The target is an anti-sigma factor antagonist from Spirochaetota bacteria, or possibly one domain of it. The site is a mostly helical surface where hydrophobic side chains lie among polar and charged ones, and the binder is a nanobody.

Target sequence: MQIATYEKEGTLIINIIGEVDLYNAPKIKEVINDTIKKNFTKFIINMNEVTYIDSTGIGSLIFARQTILAAKGSLRLINIKDSVKKIFELTKLNNFFTIYNSESEAIASFSK

Starting nanobody: EVQLVESGGGLVQAGGSLRLSCVASGITLSSELLAWYRQPPGNERDWVATIFLRNAVYADSVKGRFTVSRDNAKNTLYLQMNSLEPEDTATYYCWDYFKDIWGQGTLVTVSS

Computed backbone of the complex, before any changes:
């Protein structure tokens, strides 16, 4: 798993590449904690290149959402597809997270 | 009718332990997304912990001291609180995110 971050329009975009599981889920938590300390309040996690997620990976996304909300920030997920999308629908996680199909839609959602 | 009822709050000395319970009626908790929140006197509700399926995540302020668990046979959510500090004084609420329902709360007072 690799994580790449960049900033656009005051929003931190976190690109996750590969599998999200027990071994690498702590890296997501670390990035969230570090970037909150830098006073970011708008977060996007891009799932476009996530090929696999297990229950531990789901836990790291829940941690990210709850930690960002506790810091009075906002989180969006984008580009959930294939088997990951089915997991979210079957578990009702699509009702828990705020999900868009593109980065531009997610960025626009913060202006409301 | 769906209800969540918290219990187990009380007065405890710093360093002590308490276990809170949240009993559900009218719903089955096994696949719900559940959380503990707390409201310190004169403050907003703060996120404490979230459990989904087998995954538990915690706010940094309680990590290592609090453990959330679920007993599906008893339809009950638990919060085990160890090494309590006066800053843990609050009314504790359980919450079911998918149903958007809160319990009535149970007061925990930690004296120094």
């Amino acid at each position: 798993m690799q994580i790449a971050t960049y900033e656009k329009e005051g929003t931190l975009i976190i690109n996750i590449i590969g599998e999200v599981d027990l071994y690498n889920a702590p890296k997501i938590k670390e990035v969230i904690n570090d970037t909150i300390k830098k006073n970011f309040t708008k977060f996007i996690i891009n799932m476009n290149e996530v090929t696999y997620i297990d229950s531990t990976g789901i836990g790291s996304l829940i941690f990210a959402r709850q930690t960002i909300l506790a810091a009075k920030g906002s989180l969006r997920l984008i580009n959930i597809k294939d088997s990951v999308k089915k997991i979210f629908e079957l578990t009702k996680l699509n009702n828990f997270f705020t999900i868009y199909n593109s980065e531009s839609e997610a960025i626009a959602s913060f202006s409301k | 009718e769906v209800q969540l009822v918290e219990s187990g709050g009380g007065l405890v000395q710093a360093g002590g332990s308490l276990r809170l319970s949240c009993v559900a009626s009218g719903i089955t908790l096994s696949s719900e997304l559940l959380a503990w929140y707390r409201q310190p006197p004169g403050n907003e509700r703060d996120w404490v912990a979230t459990i989904f399926l087998r995954n538990a995540v915690y706010a940094d302020s309680v990590k290592g001291r609090f453990t959330v668990s679920r007993d599906n046979a008893k339809n009950t959510l638990y919060l085990q609180m160890n090494s309590l500090e006066p800053e843990d004084t609050a009314t504790y609420y359980c919450w079911d995110y998918f149903k958007d329902i809160w319990g009535q709360g149970t007061l925990v007072t930690v004296s120094s």

Residues are numbered sequentially along each chain, without an antibody numbering scheme. Each step makes one or more nanobody substitutions in the current lead, the best design so far. All the structures and binding outcomes here come from computation, and none has been measured.

## Step 1: Position 33

The first substitution is leucine 33 to isoleucine, in CDR1, where the leucine rests against the target's Phe96. Judged against the starting design, the variant's predicted hold is looser.

No reliable pose emerges. Isoleucine is similarly hydrophobic but branches closer to the backbone, so shape may matter here.

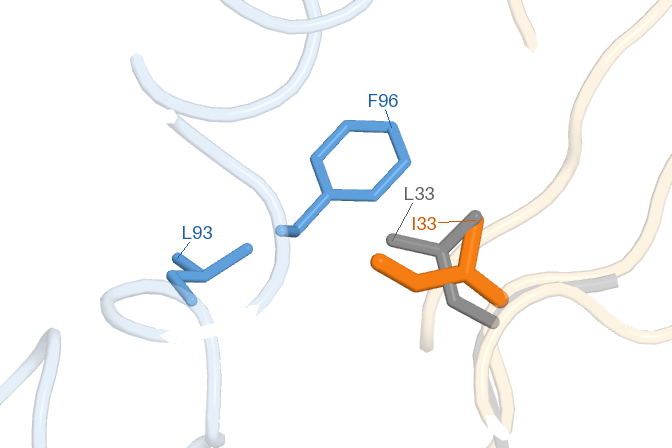
Leucine 33 to isoleucine near Leu93 and Phe96, with the old side chain gray, the new one orange and target residues blue. Dashes in these pictures mark polar contacts in a single prediction; the text follows the consensus of the predictions, so the two can differ.

## Step 2: Positions 52 and 54

In CDR2, phenylalanine 52 to histidine comes with arginine 54 to alanine. Phe52 touches the target's Ile58, Ile62, Thr91 and Leu93, while Arg54 has no regular partner. I read the pair as a predicted loss for binding.

The variant cannot be placed with confidence. A polar ring in such greasy surroundings is the likelier culprit, though the substitutions aren't separated.

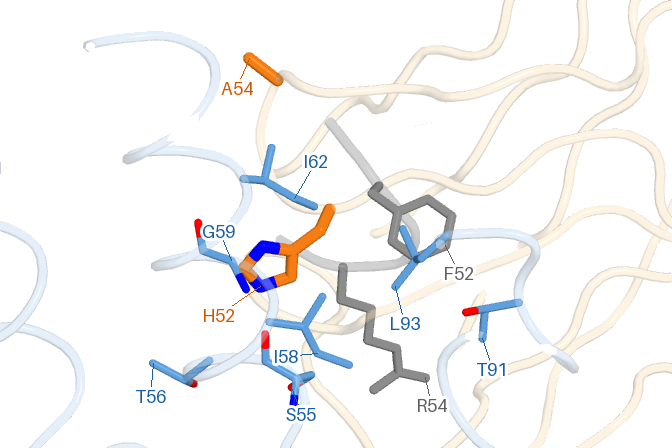
Phenylalanine 52 to histidine and arginine 54 to alanine, near the target's Ile58, Ile62, Thr91 and Leu93.

## Step 3: Position 57

Next is valine 57 to histidine, at a CDR2 residue that leans on the target's Phe63. This variant's computed binding is weaker than the current lead's.

Its pose is uncertain. Histidine may be too bulky or too polar for the space valine fills.

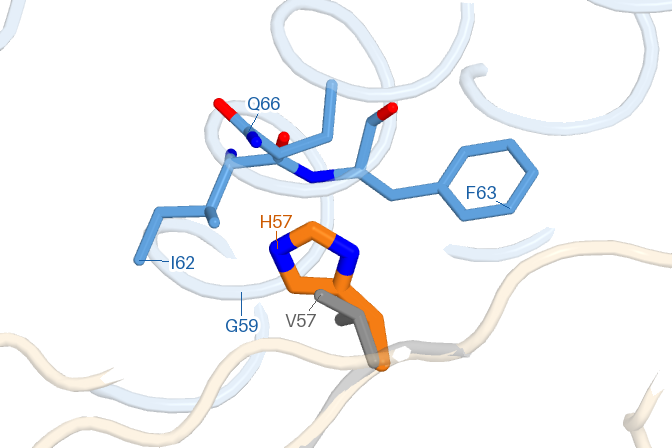
Valine 57 to histidine, overlaid on the earlier pose near the target's Gly59, Ile62, Phe63 and Gln66.

## Step 4: Position 55

Asparagine 55 to histidine replaces a CDR2 side chain that hydrogen-bonds to the backbone of the target's Ser55. Against the current lead, the modelled grip is looser.

There is no dependable pose to inspect, but a rigid, polar ring may fit poorly so near the target's backbone.

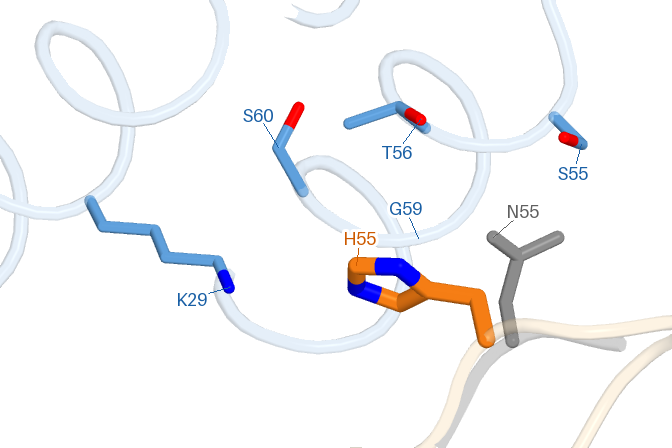
Asparagine 55 to histidine beside the target's Ser55, Thr56 and Gly59.

## Step 5: Position 58

Tyrosine 58 to valine alters a CDR2 residue that only grazes the target's Phe63. To my eye, the prediction is a loss for binding.

The pose becomes unclear, which so faint a contact doesn't explain. The tyrosine may help support the nanobody's own structure.

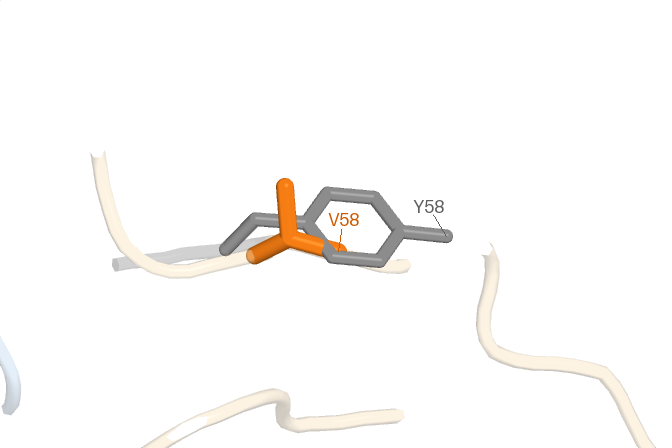
Tyrosine 58 to valine, overlaid on the earlier pose, with no target residue close enough to draw.

## Step 6: Positions 33, 57 and 98

This step combines leucine 33 to isoleucine, valine 57 to phenylalanine and, in CDR3, phenylalanine 98 to leucine. The old residues touch the target's Phe96, Phe63 and Lys92, respectively. The variant is expected to bind more weakly than the current lead.

No convincing pose results. Ile33 was already unfavorable alone, so this says little about the other two.

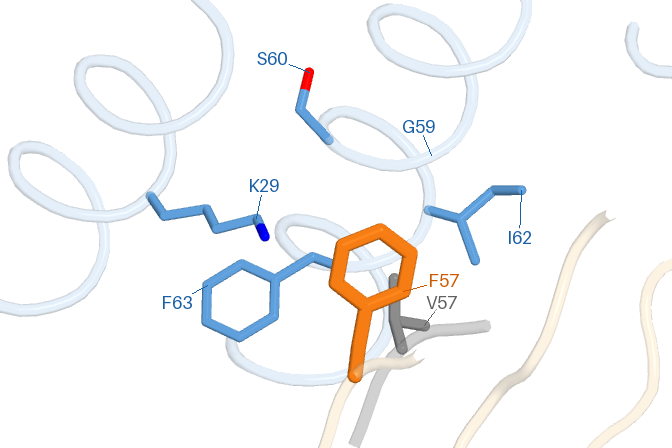
Valine 57 to phenylalanine near the target's Gly59, Ile62 and Phe63.

## Step 7: Positions 33, 55 and 97

Leucine 33 to isoleucine now joins asparagine 55 to aspartate and tyrosine 97 to phenylalanine. Leu33 meets the target's Phe96, and Asn55 its Ser55. Tyr97, in CDR3, lies against the target's Asn95 and Phe96 and hydrogen-bonds to the Asn95 backbone. Compared with the current lead, the predicted hold is looser.

The placement is again unreliable. Removing the tyrosine's hydroxyl or adding a charge could hurt, but Ile33 alone might account for the result.

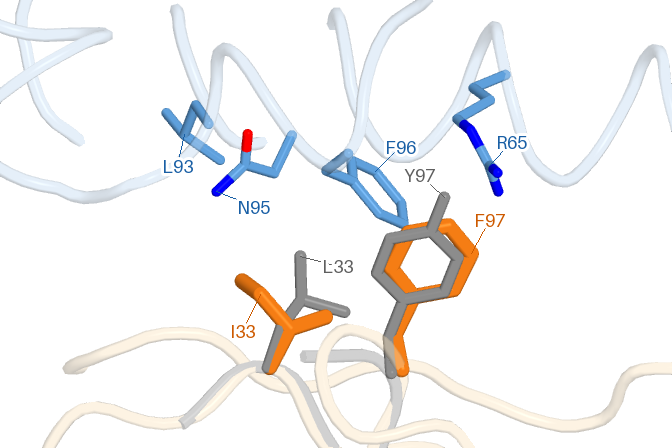
Tyrosine 97 to phenylalanine and leucine 33 to isoleucine, overlaid on the earlier pose near the target's Leu93, Asn95 and Phe96.

## Step 8: Positions 52, 55 and 58

Here the substitutions are phenylalanine 52 to aspartate, asparagine 55 to arginine and tyrosine 58 to arginine. On the target, the old residues meet the patch around Ile62 and Leu93, the Ser55 backbone and, faintly, Phe63. As I see it, the trio is a computed loss for binding.

The complex has no well-defined arrangement. Burying charges against a largely nonpolar surface is probably costly, though no single substitution can be blamed.

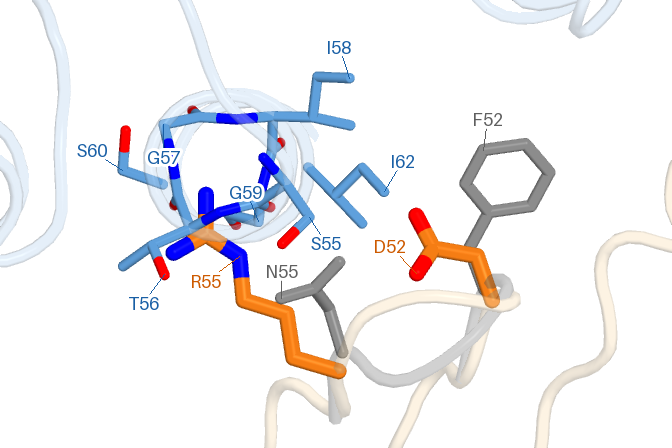
Phenylalanine 52 to aspartate and asparagine 55 to arginine, overlaid on the earlier pose near the target's Ser55, Ile58 and Ile62.

## Step 9: Positions 50 and 52

Threonine 50 to glutamine accompanies phenylalanine 52 to serine. Both old CDR2 residues touch the target's Ile62, and Phe52 also reaches its Ile58, Thr91 and Leu93. This variant's modelled binding is weaker than the current lead's.

No trustworthy pose appears. Two polar side chains probably cover this hydrophobic patch poorly. The starting design remains the current lead.

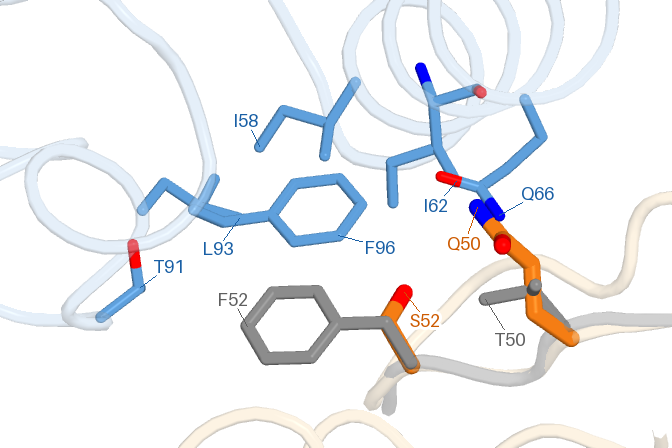
Phenylalanine 52 to serine and threonine 50 to glutamine, overlaid on the earlier pose near the target's Ile58, Ile62 and Leu93.

## Step 10: Positions 29 and 55

Leucine 29 to isoleucine, in CDR1, is paired with asparagine 55 to isoleucine. Leu29 makes no lasting target contact, while Asn55 has its hydrogen bond to the target's Ser55. Judged against the current lead, the predicted hold is firmer, and both substitutions are carried forward.

Ile55 nestles against the target's Ser55 and Ile58, and Ile29 stays out of contact. The nanobody's Val57 gains the target's Ile62, while its Phe52 leaves Ile58. One like-charge pairing disappears (nanobody Lys99, target Lys92) and another appears (nanobody Lys63, target Lys29). Hydrophobic contact at 55 plausibly outweighs the lost hydrogen bond, although Ile29 may contribute indirectly.

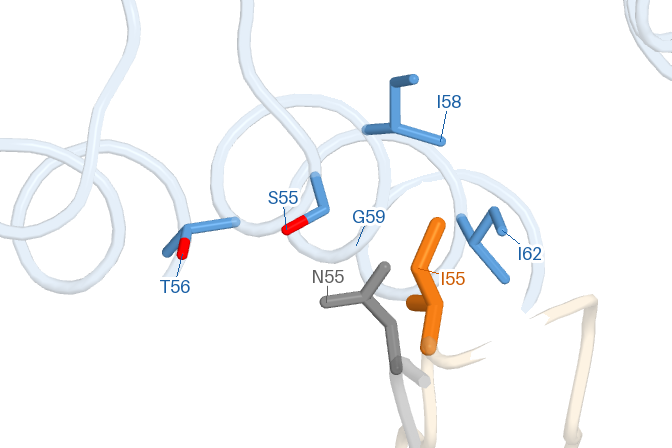
Asparagine 55 to isoleucine near the target's Ser55, Ile58 and Ile62.

## Step 11: Position 33

Leucine 33 to phenylalanine puts a ring where the leucine meets the target's Phe96. I take this as a predicted loss for binding.

Phe33 keeps that contact and adds the target's Ile62, so the contacts don't explain the outcome. As with isoleucine, the shape may simply fit less well.

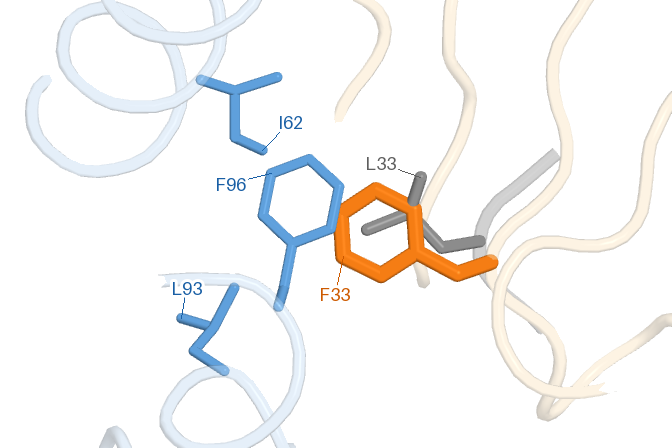
Leucine 33 to phenylalanine near the target's Ile62, Leu93 and Phe96.

## Step 12: Positions 50, 52 and 98

This step makes threonine 50 to valine, phenylalanine 52 to leucine and phenylalanine 98 to glutamine. On the target, Thr50 touches Ile62, Phe52 now touches Thr91 and Leu93, and Phe98 touches Lys92. The variant's computed binding is stronger than the current lead's, so all three carry forward.

Val50 meets the target's Ile62 and Gln66, Leu52 keeps only Leu93, and Gln98 has no stable partner. The nanobody's Tyr97 gains contact with the target's Asn95. Valine swaps threonine's hydroxyl for a methyl, which should suit a nonpolar neighbor, but the credit belongs to the group.

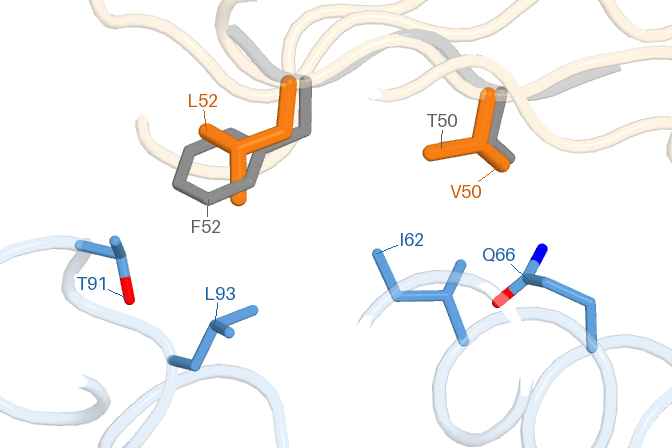
Phenylalanine 52 to leucine and threonine 50 to valine, near the target's Ile62, Gln66, Thr91 and Leu93.

## Step 13: Position 33

Leucine 33 to phenylalanine returns in the updated lead, where Leu33 still touches the target's Phe96. Against that lead, the modelled grip is looser.

The ring contacts only Phe96. The nanobody's Leu52 gains the target's Ile62 and Phe96, and its Leu53 gains Thr91, while its Tyr97 loses Asn95. The larger side chain may push its neighbors into a less favorable arrangement.

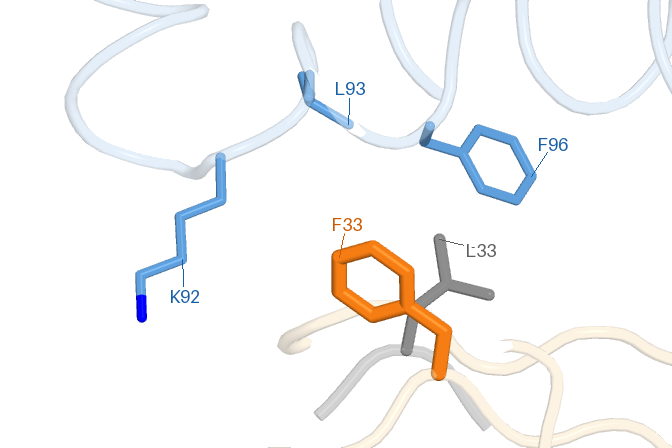
Leucine 33 to phenylalanine near the target's Lys92, Leu93 and Phe96.

## Step 14: Positions 55 and 57

Isoleucine 55 to aspartate comes with valine 57 to phenylalanine. Ile55 touches the target's Ser55 and Ile58, and Val57 its Gly59, Ile62 and Phe63. I read the prediction as a large loss for binding.

No credible pose remains. A charge beside the target's Ile58, a ring crowding its helix at Gly59, or both could be responsible.

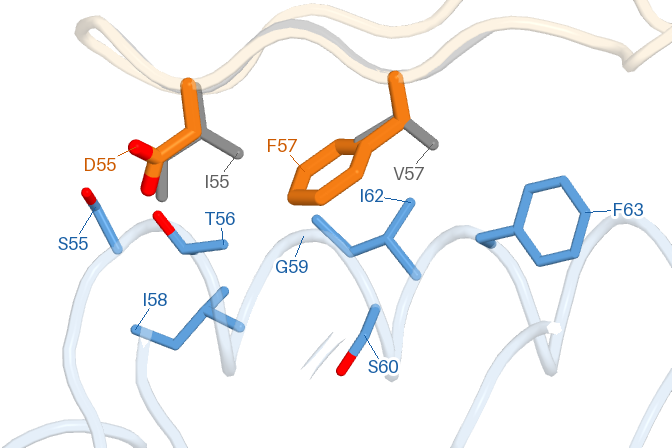
Valine 57 to phenylalanine and isoleucine 55 to aspartate, overlaid on the earlier pose near the target's Ser55, Ile58, Gly59 and Phe63.

## Step 15: Position 98

Glutamine 98 to phenylalanine restores the original residue where glutamine has no consistent target contact. This variant is predicted to bind more strongly than the current lead, and takes its place.

Phe98 lies against the target's Lys92 again, although the nanobody's Tyr97 loses its contact with the target's Asn95. The ring probably benefits from lysine's long hydrocarbon stem. This suggests that step 12 gained despite its glutamine.

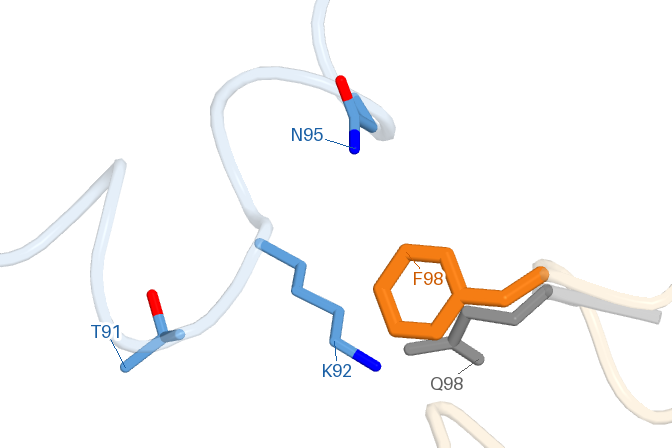
Glutamine 98 to phenylalanine near the target's Thr91, Lys92 and Asn95.

## Step 16: Position 50

Valine 50 to alanine trims a side chain touching the target's Ile62 and Gln66. Judged against the current lead, the expected hold is far looser.

Ala50 keeps neither contact, and the nanobody's Val57 loses the target's Phe63. The missing methyl groups likely leave a gap that loosens the neighboring fit too.

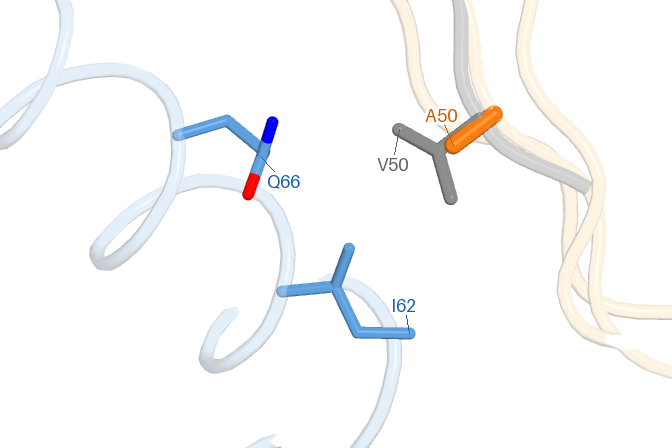
Valine 50 to alanine near the target's Ile62 and Gln66.

## The resulting design

The best design comes from step 15, with a confidently modelled interface and far better predicted binding than the start. It differs by Ile29, Val50, Leu52 and Ile55.

Final nanobody: EVQLVESGGGLVQAGGSLRLSCVASGITISSELLAWYRQPPGNERDWVAVILLRIAVYADSVKGRFTVSRDNAKNTLYLQMNSLEPEDTATYYCWDYFKDIWGQGTLVTVSS

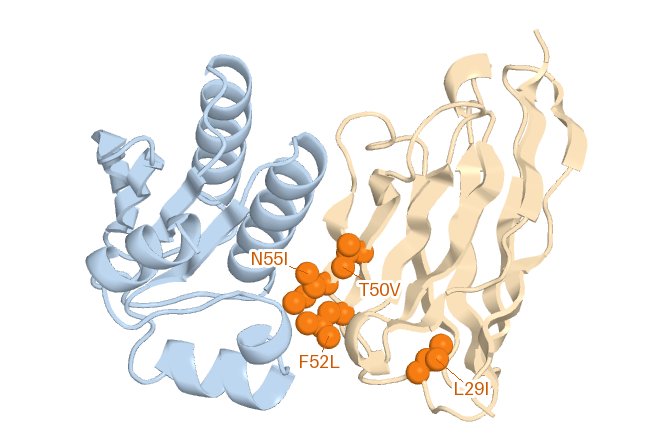
The whole final complex, with the target pale blue, the nanobody pale orange and side chains that differ from the start as orange spheres.

## What this target wants

The predictions favor aliphatic CDR2 side chains over the target's hydrophobic patch: Val50 on Ile62 and Gln66, Leu52 on Leu93, Ile55 on Ser55 and Ile58, and Val57 on Gly59, Ile62 and Phe63. Support for Leu52 and Ile55 comes only from combined substitutions. The predictions also favor the nanobody's Leu33 against the target's Phe96, where its Tyr97 also rests, and Phe98 against the target's Lys92.

The nanobody's framework contributes contacts never varied here. Its Tyr37 and Trp47 hydrogen-bond to the target's Gln66, its Asp60 hydrogen-bonds to Asn33, and its Glu44 forms a salt bridge with Lys72.

On the nanobody, the predictions argue against shrinking Val50, replacing Leu33 with isoleucine or phenylalanine, histidine at 55 or 57, valine at 58 and glutamine at 98. Charged or polar replacements at 52 and 55, and phenylalanine at 57, also look unfavorable, mostly on evidence from combinations. Hydrophobic side chains of the right size and shape appear to matter more than extra contacts.